Shaping a minibinder against an acylphosphatase

The starting design is an 83-residue helical minibinder that rests its second and third helices against an acylphosphatase from Actinomycetota.

Target sequence: MTPIHDDATVARRVVVHGRVQGVFFRDTCRREATRLGVAGYIRNEPDGTVSAEFEGAPVAVDAMIAWMRQGPRHAVVDRADVEEISPSGREGFRVA

Starting design: MKELIEKAKKLKEEYKDIEETAGARDNFMEKLAEIFIEEGYDSEEVYDALYEKQQEIKKENGKVRNEDLEKLIKVLLKVAENN

The two are predicted to dock like this:
């Protein structure tokens, strides 16, 4: 199924806390977002958290949020802060 | 394989004079993993091999030094040979 960019697009900002840096969170997130057709970015923050923004079809963005709460194999996600935001018209997903 | 080795060595050269911070090491590790995964190698094998080697190096040396970056490349070449 191909995402529909202009119809039913949502965006979310996520910040995950825990052992989330040094565990390939950014690269695995980018791969999952690409697979689901979700646009946005992910970055390591100086305070040790990982932050991301996701934009796309509601079902795909919901799947990305669920993925972020779990994290990749070596991650320990203690908390995920999720916030609705306005879509910005991003294309593609990048590691920032 | 030859092109893969060249990409990995080029990445190592980019990092030879970069400060040995945790952030720089994370960036090197992710870029190195991407090189191999984009060539079709299994992502979980690549990530596990790098994570385990990184932990081993830190136990031996206290950190991942710039001279240790070749060891990370070698572990992934072994993953590539076994697949």
């Amino acid at each position: 199924m191909t995402p529909i960019h202009d119809d039913a697009t949502v965006a979310r900002r996520v910040v995950v806390h825990g052992r989330v840096q040094g565990v390939f969170f950014r690269d695995t997130c980018r791969r999952e977002a690409t697979r689901l057709g979700v646009a946005g970015y992910i970055r390591n923050e100086p305070d040790g958290t990982v932050s991301a923004e996701f934009e796309g079809a509601p079902v795909a963005v919901d799947a990305m949020i669920a993925w972020m709460r779990q994290g990749p194999r070596h991650a320990v996600v203690d908390r995920a802060d999720v916030e609705e935001i306005s879509p910005s018209g991003r294309e593609g997903f990048r590691v920032a | 394989m030859k092109e893969l080795i060249e990409k990995a060595k080029k990445l190592k050269e980019e990092y030879k004079d970069i400060e040995e911070t945790a952030g720089a090491r994370d960036n090197f590790m992710e870029k190195l993993a991407e090189i191999f995964i984009e060539e079709g190698y299994d992502s979980e094998e690549v990530y596990d091999a790098l994570y385990e080697k990184q932990q081993e190096i830190k136990k031996e040396n206290g950190k991942v030094r710039n001279e240790d970056l070749e060891k990370l490349i070698k572990v992934l070449l072994k993953v590539a040979e076994n697949n």

The binder's M29, E30, Y47 and L50 gather around target F24, an aromatic loop residue. Helix 2 also meets target arginines R26, R30 and R31, while helix 3 reaches target R73 and H74. Below, residues belong to the binder unless labelled as the target's. Every structure and every effect on binding is a computer prediction, not a measurement.

Problem: Round 1 changes N to D at position 27 and M to Q at position 29. N27 hydrogen-bonds to target R26, and M29 lies against target F24. How does binding change?

Solution: Predicted binding holds about level, so the starting design remains the working design. D27 forms a salt bridge with target R26, and Q29 still meets target F24.

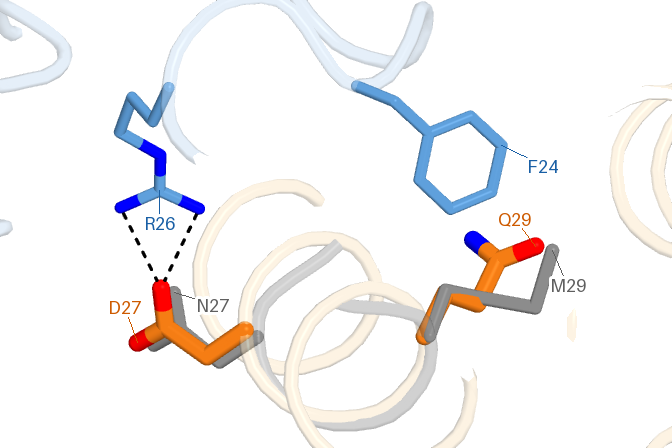
N to D at 27 and M to Q at 29, with old side chains gray, new ones orange, and target F24 and R26 blue. Each close-up shows one of several predicted models, with close polar atoms joined by dashes; only those that persist from model to model count as bonds in the text.

Problem: I37 leans on target R31. Does I to E at position 37 make a stronger binder?

Solution: No, it is predicted to be weaker, and I37 stays. The glutamate sits near target D27, where like charges may repel, and E34 loses its salt bridge to target R30.

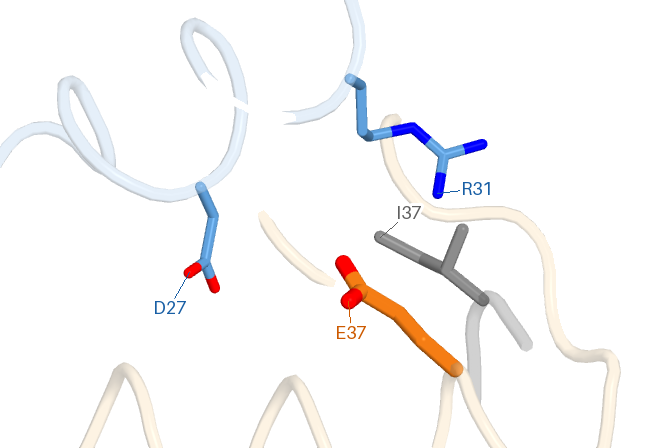
I to E at 37, with target D27 and R31.

Problem: Neither G23 nor I57 has a steady target contact. Is G to Q at position 23, with I to L at position 57, a gain or a loss?

Solution: A predicted gain, and both mutations enter the working design. Q23 hydrogen-bonds to target N44, while L57 finds no lasting partner. The new bond may help, but neither mutation is tested alone.

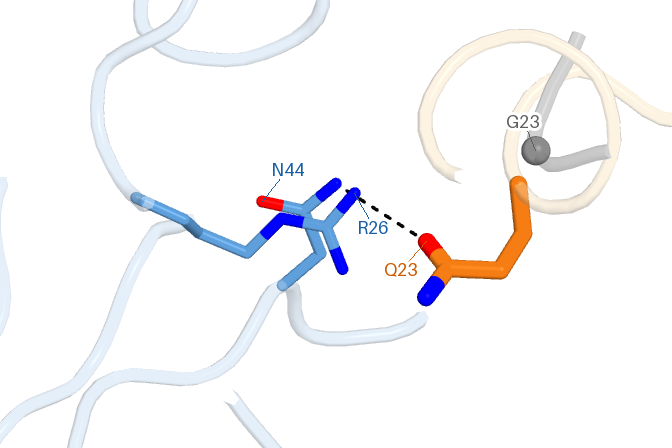
G to Q at 23, with target R26 and N44.

Problem: E44, on helix 3, forms a salt bridge with target R73. Does E to Q at position 44 enhance binding?

Solution: No, computed binding is essentially unaltered, and E44 stays. Q44 and D48 both rest against target R73, perhaps making up for the lost charge pair.

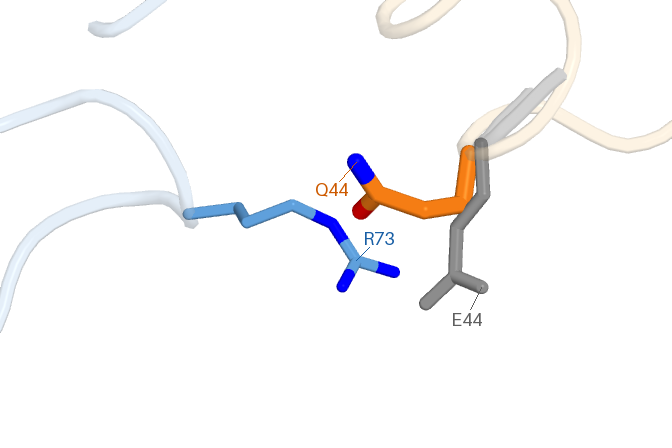
E to Q at 44, with target R73.

Problem: Round 5 changes D to W at position 26, Y to S at position 47 and D to E at position 48. D26 hydrogen-bonds to target G22 and N44, Y47 touches target F24, D27 and T28, and D48 engages target R73 and H74. What happens to binding?

Solution: Predicted binding erodes sharply, and all three are dropped. The binder cannot be placed reliably, so contacts offer no explanation and no single mutation can be blamed.

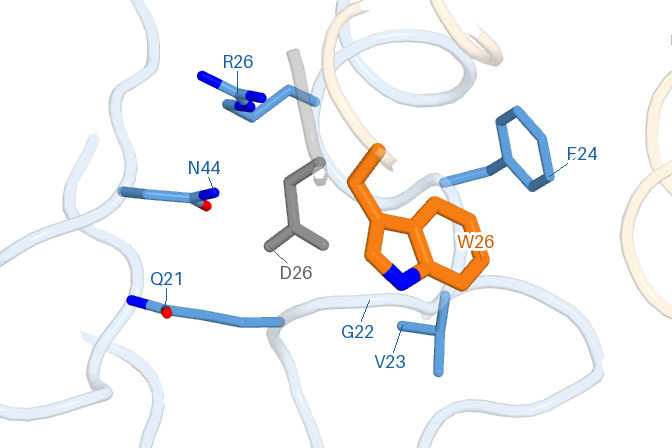
D to W at 26, with target G22, F24, R26 and N44.

Problem: D26 bonds to target G22 and N44, and N27 to target R26. Is the binder stronger with D to L at position 26 and N to E at position 27?

Solution: No, it is modelled as far weaker, and neither is kept. L26 only grazes the old partners, and E27 has no steady contact. Leucine's side chain cannot hydrogen-bond, and the pair probably dismantles a polar network.

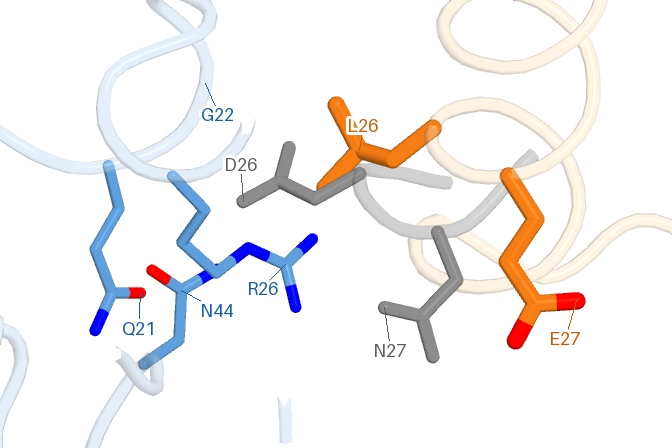
D to L at 26 and N to E at 27, with target Q21, G22, R26 and N44.

Problem: Round 7 changes E to D at positions 30 and 34, and I to K at position 37. E30 nestles against target F24, R26 and D27, E34 pairs with target R30, and I37 touches target R31. Gain or loss?

Solution: A predicted loss, so the working design stands. D30 and D34 keep their salt bridges, and K37 adds one to target D27. However, D30 lacks glutamate's packing and bonds to the target backbone, possibly because it is shorter.

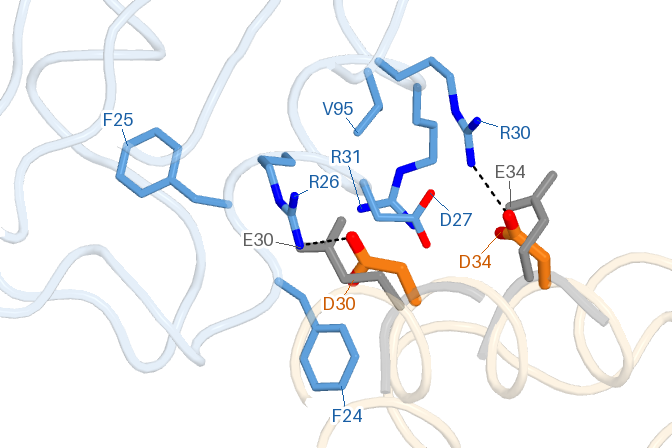
E to D at 30 and 34, with target F24, R26, D27 and R30.

Problem: E38, on helix 2, has no steady partner on the target. Is binding enhanced by E to D at position 38?

Solution: Yes, in the prediction, and D38 joins the working design. It forms a salt bridge with target R31, suggesting that the shorter side chain places its charge better. Elsewhere, D26 pairs with target R26 and A33 meets target F24.

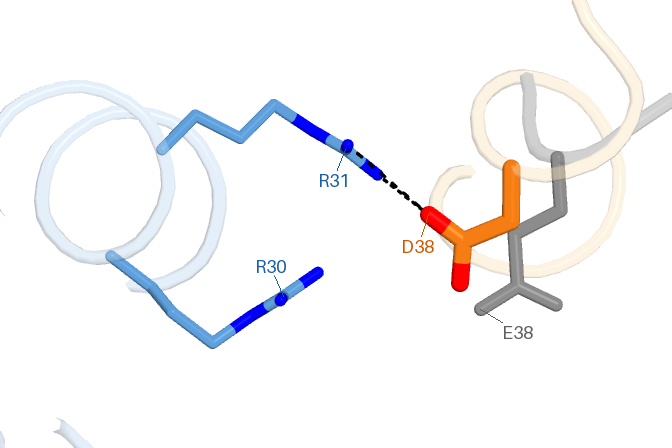
E to D at 38, with target R30 and R31.

Problem: Round 9 changes E to T at position 30, E to D at position 34 and Q to L at position 54. E30 hydrogen-bonds to the target backbone from F24 to D27, E34 pairs with target R30, and Q54 brushes target G22. How does binding respond?

Solution: Computed binding erodes, and none is kept. D34 pairs with target R30 and R31, and L54 still brushes target G22, but T30 merely touches target D27. The missing backbone bonds are a plausible cause.

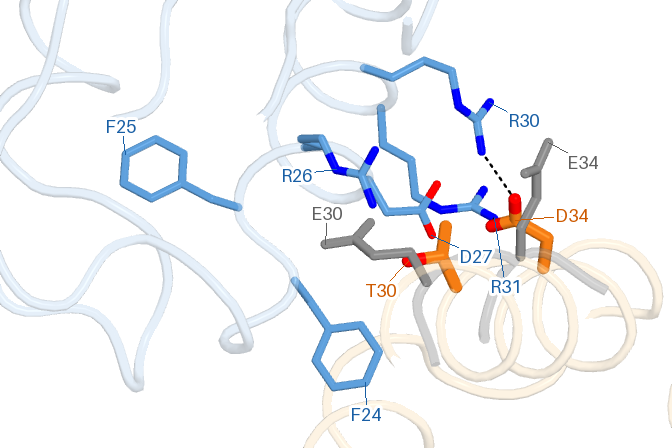
E to T at 30 and E to D at 34, with target F24 to D27, R30 and R31.

Problem: I37 rests against target R31. Is the binder stronger with I to L at position 37?

Solution: No, it is predicted to be weaker, so I37 remains. Leucine keeps that contact and adds a backbone hydrogen bond, but the links from Y47 to target R31 and D26 to target R26 disappear. Side-chain shape seems to matter here.

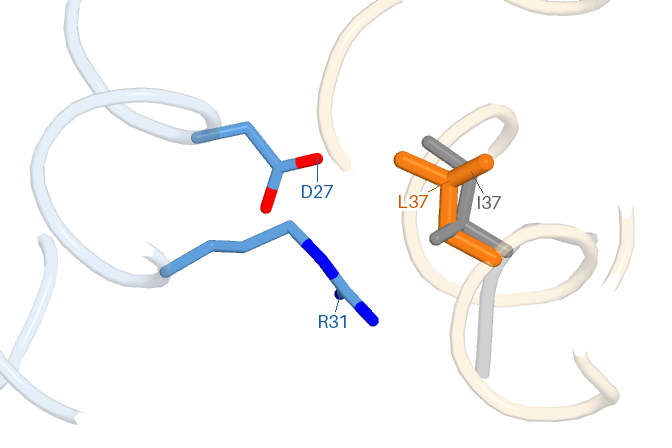
I to L at 37, with target D27 and R31.

Problem: Round 11 changes I to K at position 37, again replacing the side chain against target R31. Is that a gain or a loss?

Solution: A large predicted loss, and it is discarded. K37 forms a salt bridge with target D27, yet D26, E30 and A33 each lose a contact. Isoleucine may seat helix 2 better than any replacement tried.

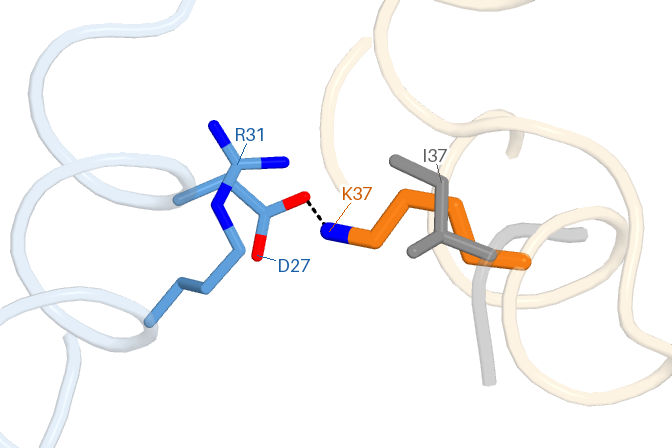
I to K at 37, with target D27 and R31.

Problem: D38 pairs with target R31. Does D to A at position 38 enhance binding?

Solution: No, modelled binding is diminished, and D38 stays. Alanine makes no steady contact, and I37 and Y47 also let go of target R31. The aspartate may hold that arginine in place for its neighbours.

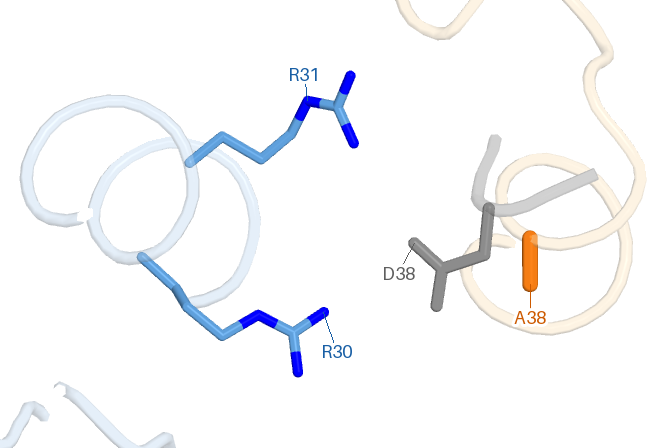
D to A at 38, with target R30 and R31.

Problem: R25, on helix 2, has no lasting target contact. What does R to A at position 25 do to binding?

Solution: It boosts predicted binding and is carried forward. A25 has no steady contact either, but Q23 gains hydrogen bonds to target Q21 and the backbone of target E45. The effect looks indirect, perhaps from reducing positive charge on a helix facing several arginines.

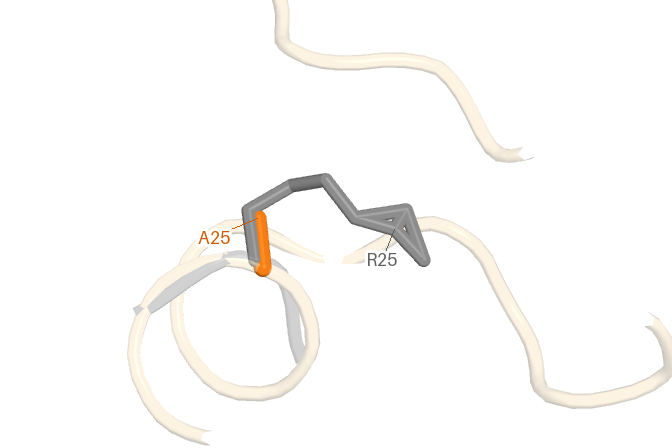
R to A at 25, with no target residue near enough to draw.

Problem: Round 14 changes N to D at position 27, E to S at position 34 and V to I at position 79. N27 bonds to target R26, E34 pairs with target R30 near target D27, and V79, on helix 4, has no steady contact. Is this binder stronger?

Solution: Yes, it is predicted to be stronger, and all three are kept. D27 forms a salt bridge with target R26, S34 hydrogen-bonds to target R30 and R31, and I79 remains unengaged. Q23 loses its bond to target N44. Less repulsion from target D27 may help, though the credit cannot be divided.

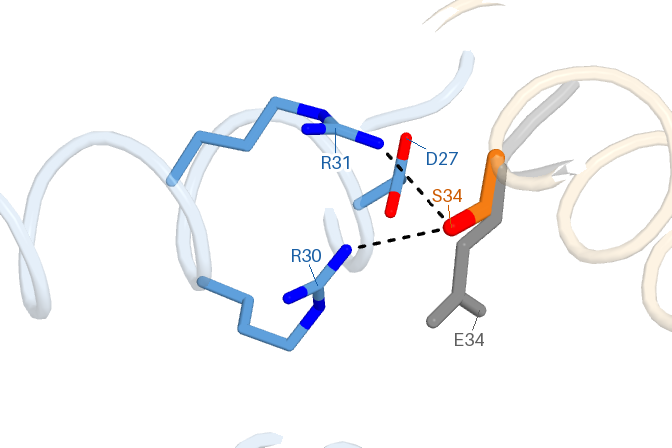
E to S at 34, with target D27, R30 and R31.

Problem: D38 still pairs with target R31. Is D to L at position 38 a gain or a loss?

Solution: A computed loss, so D38 remains. Leucine finds no steady partner, and S34 and Y47 lose their bonds to target R31, again suggesting that aspartate organises this patch.

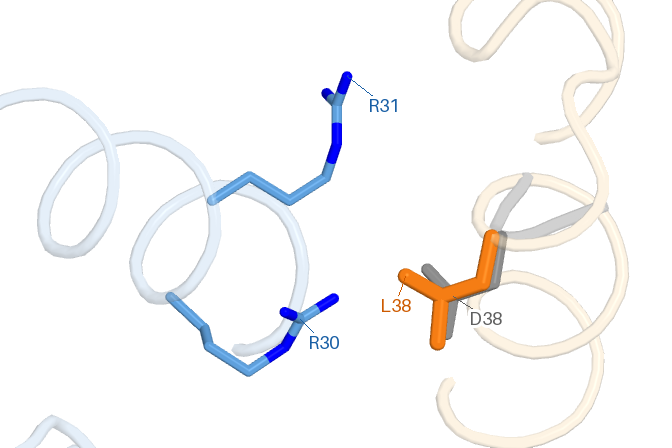
D to L at 38, with target R30 and R31.

Problem: Y47 lies against target F24, D27 and T28 and hydrogen-bonds to target D27 and R31. Does Y to H at position 47 enhance binding?

Solution: No, predicted binding is diminished, and Y47 stays. Histidine retains only the contact with target F24, probably because its smaller ring cannot span the site.

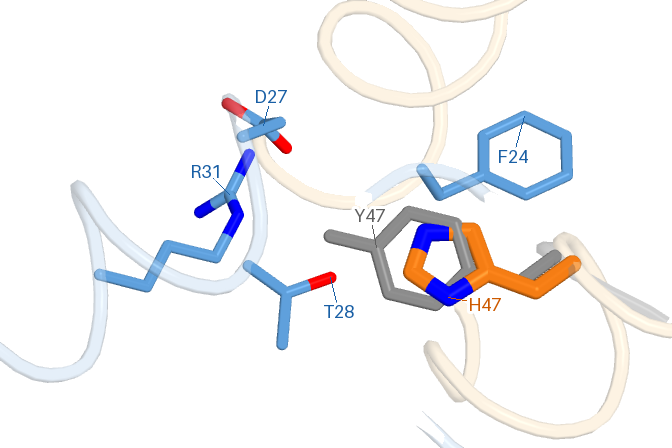
Y to H at 47, with target F24, D27, T28 and R31.

Problem: The binder's D27 forms a salt bridge with target R26. How does D to Q at position 27 change binding?

Solution: It erodes modelled binding and is dropped. Neutral Q27 only skims target R26, and E30 loses two bonds to the target backbone. A short acid seems to suit this spot.

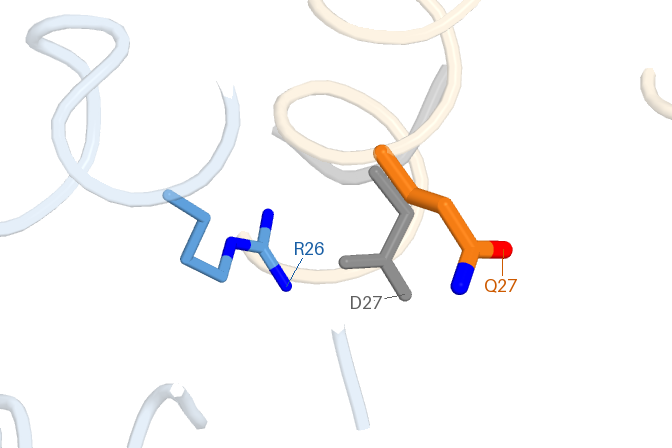
D to Q at 27, with target R26.

The best design overall comes from round 14 and is predicted to bind far better than the start. It carries Q23, A25, D27, S34, D38, L57 and I79.

Final design: MKELIEKAKKLKEEYKDIEETAQAADDFMEKLASIFIDEGYDSEEVYDALYEKQQELKKENGKVRNEDLEKLIKVLLKIAENN

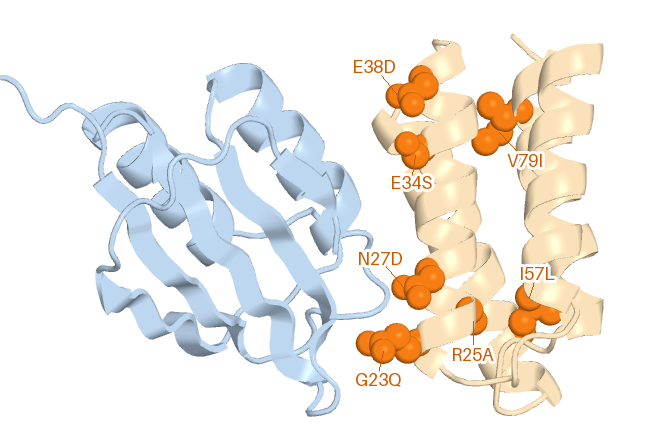
The final complex, with the target pale blue, the binder pale orange and side chains that differ from the start as orange spheres.

Against this target, the predictions favor carefully placed acids: D26 and D27 at target R26, D38 at target R31, and a glutamate at position 30 long enough to reach the target backbone. They also favor isoleucine at 37, tyrosine at 47 and alanine over arginine at 25. In the best model, M29, A33 and L50 give target F24 nonpolar company, a small polar S34 links two target arginines, and D48 and Y51 hold the target's R73 and H74 loop.

The predictions argue against charged residues at 37, nonpolar ones at 38 and, on the evidence of combined mutations only, bulky hydrophobic residues at 26 or shorter ones at 30. They do not favor a new salt bridge that costs the contacts around it.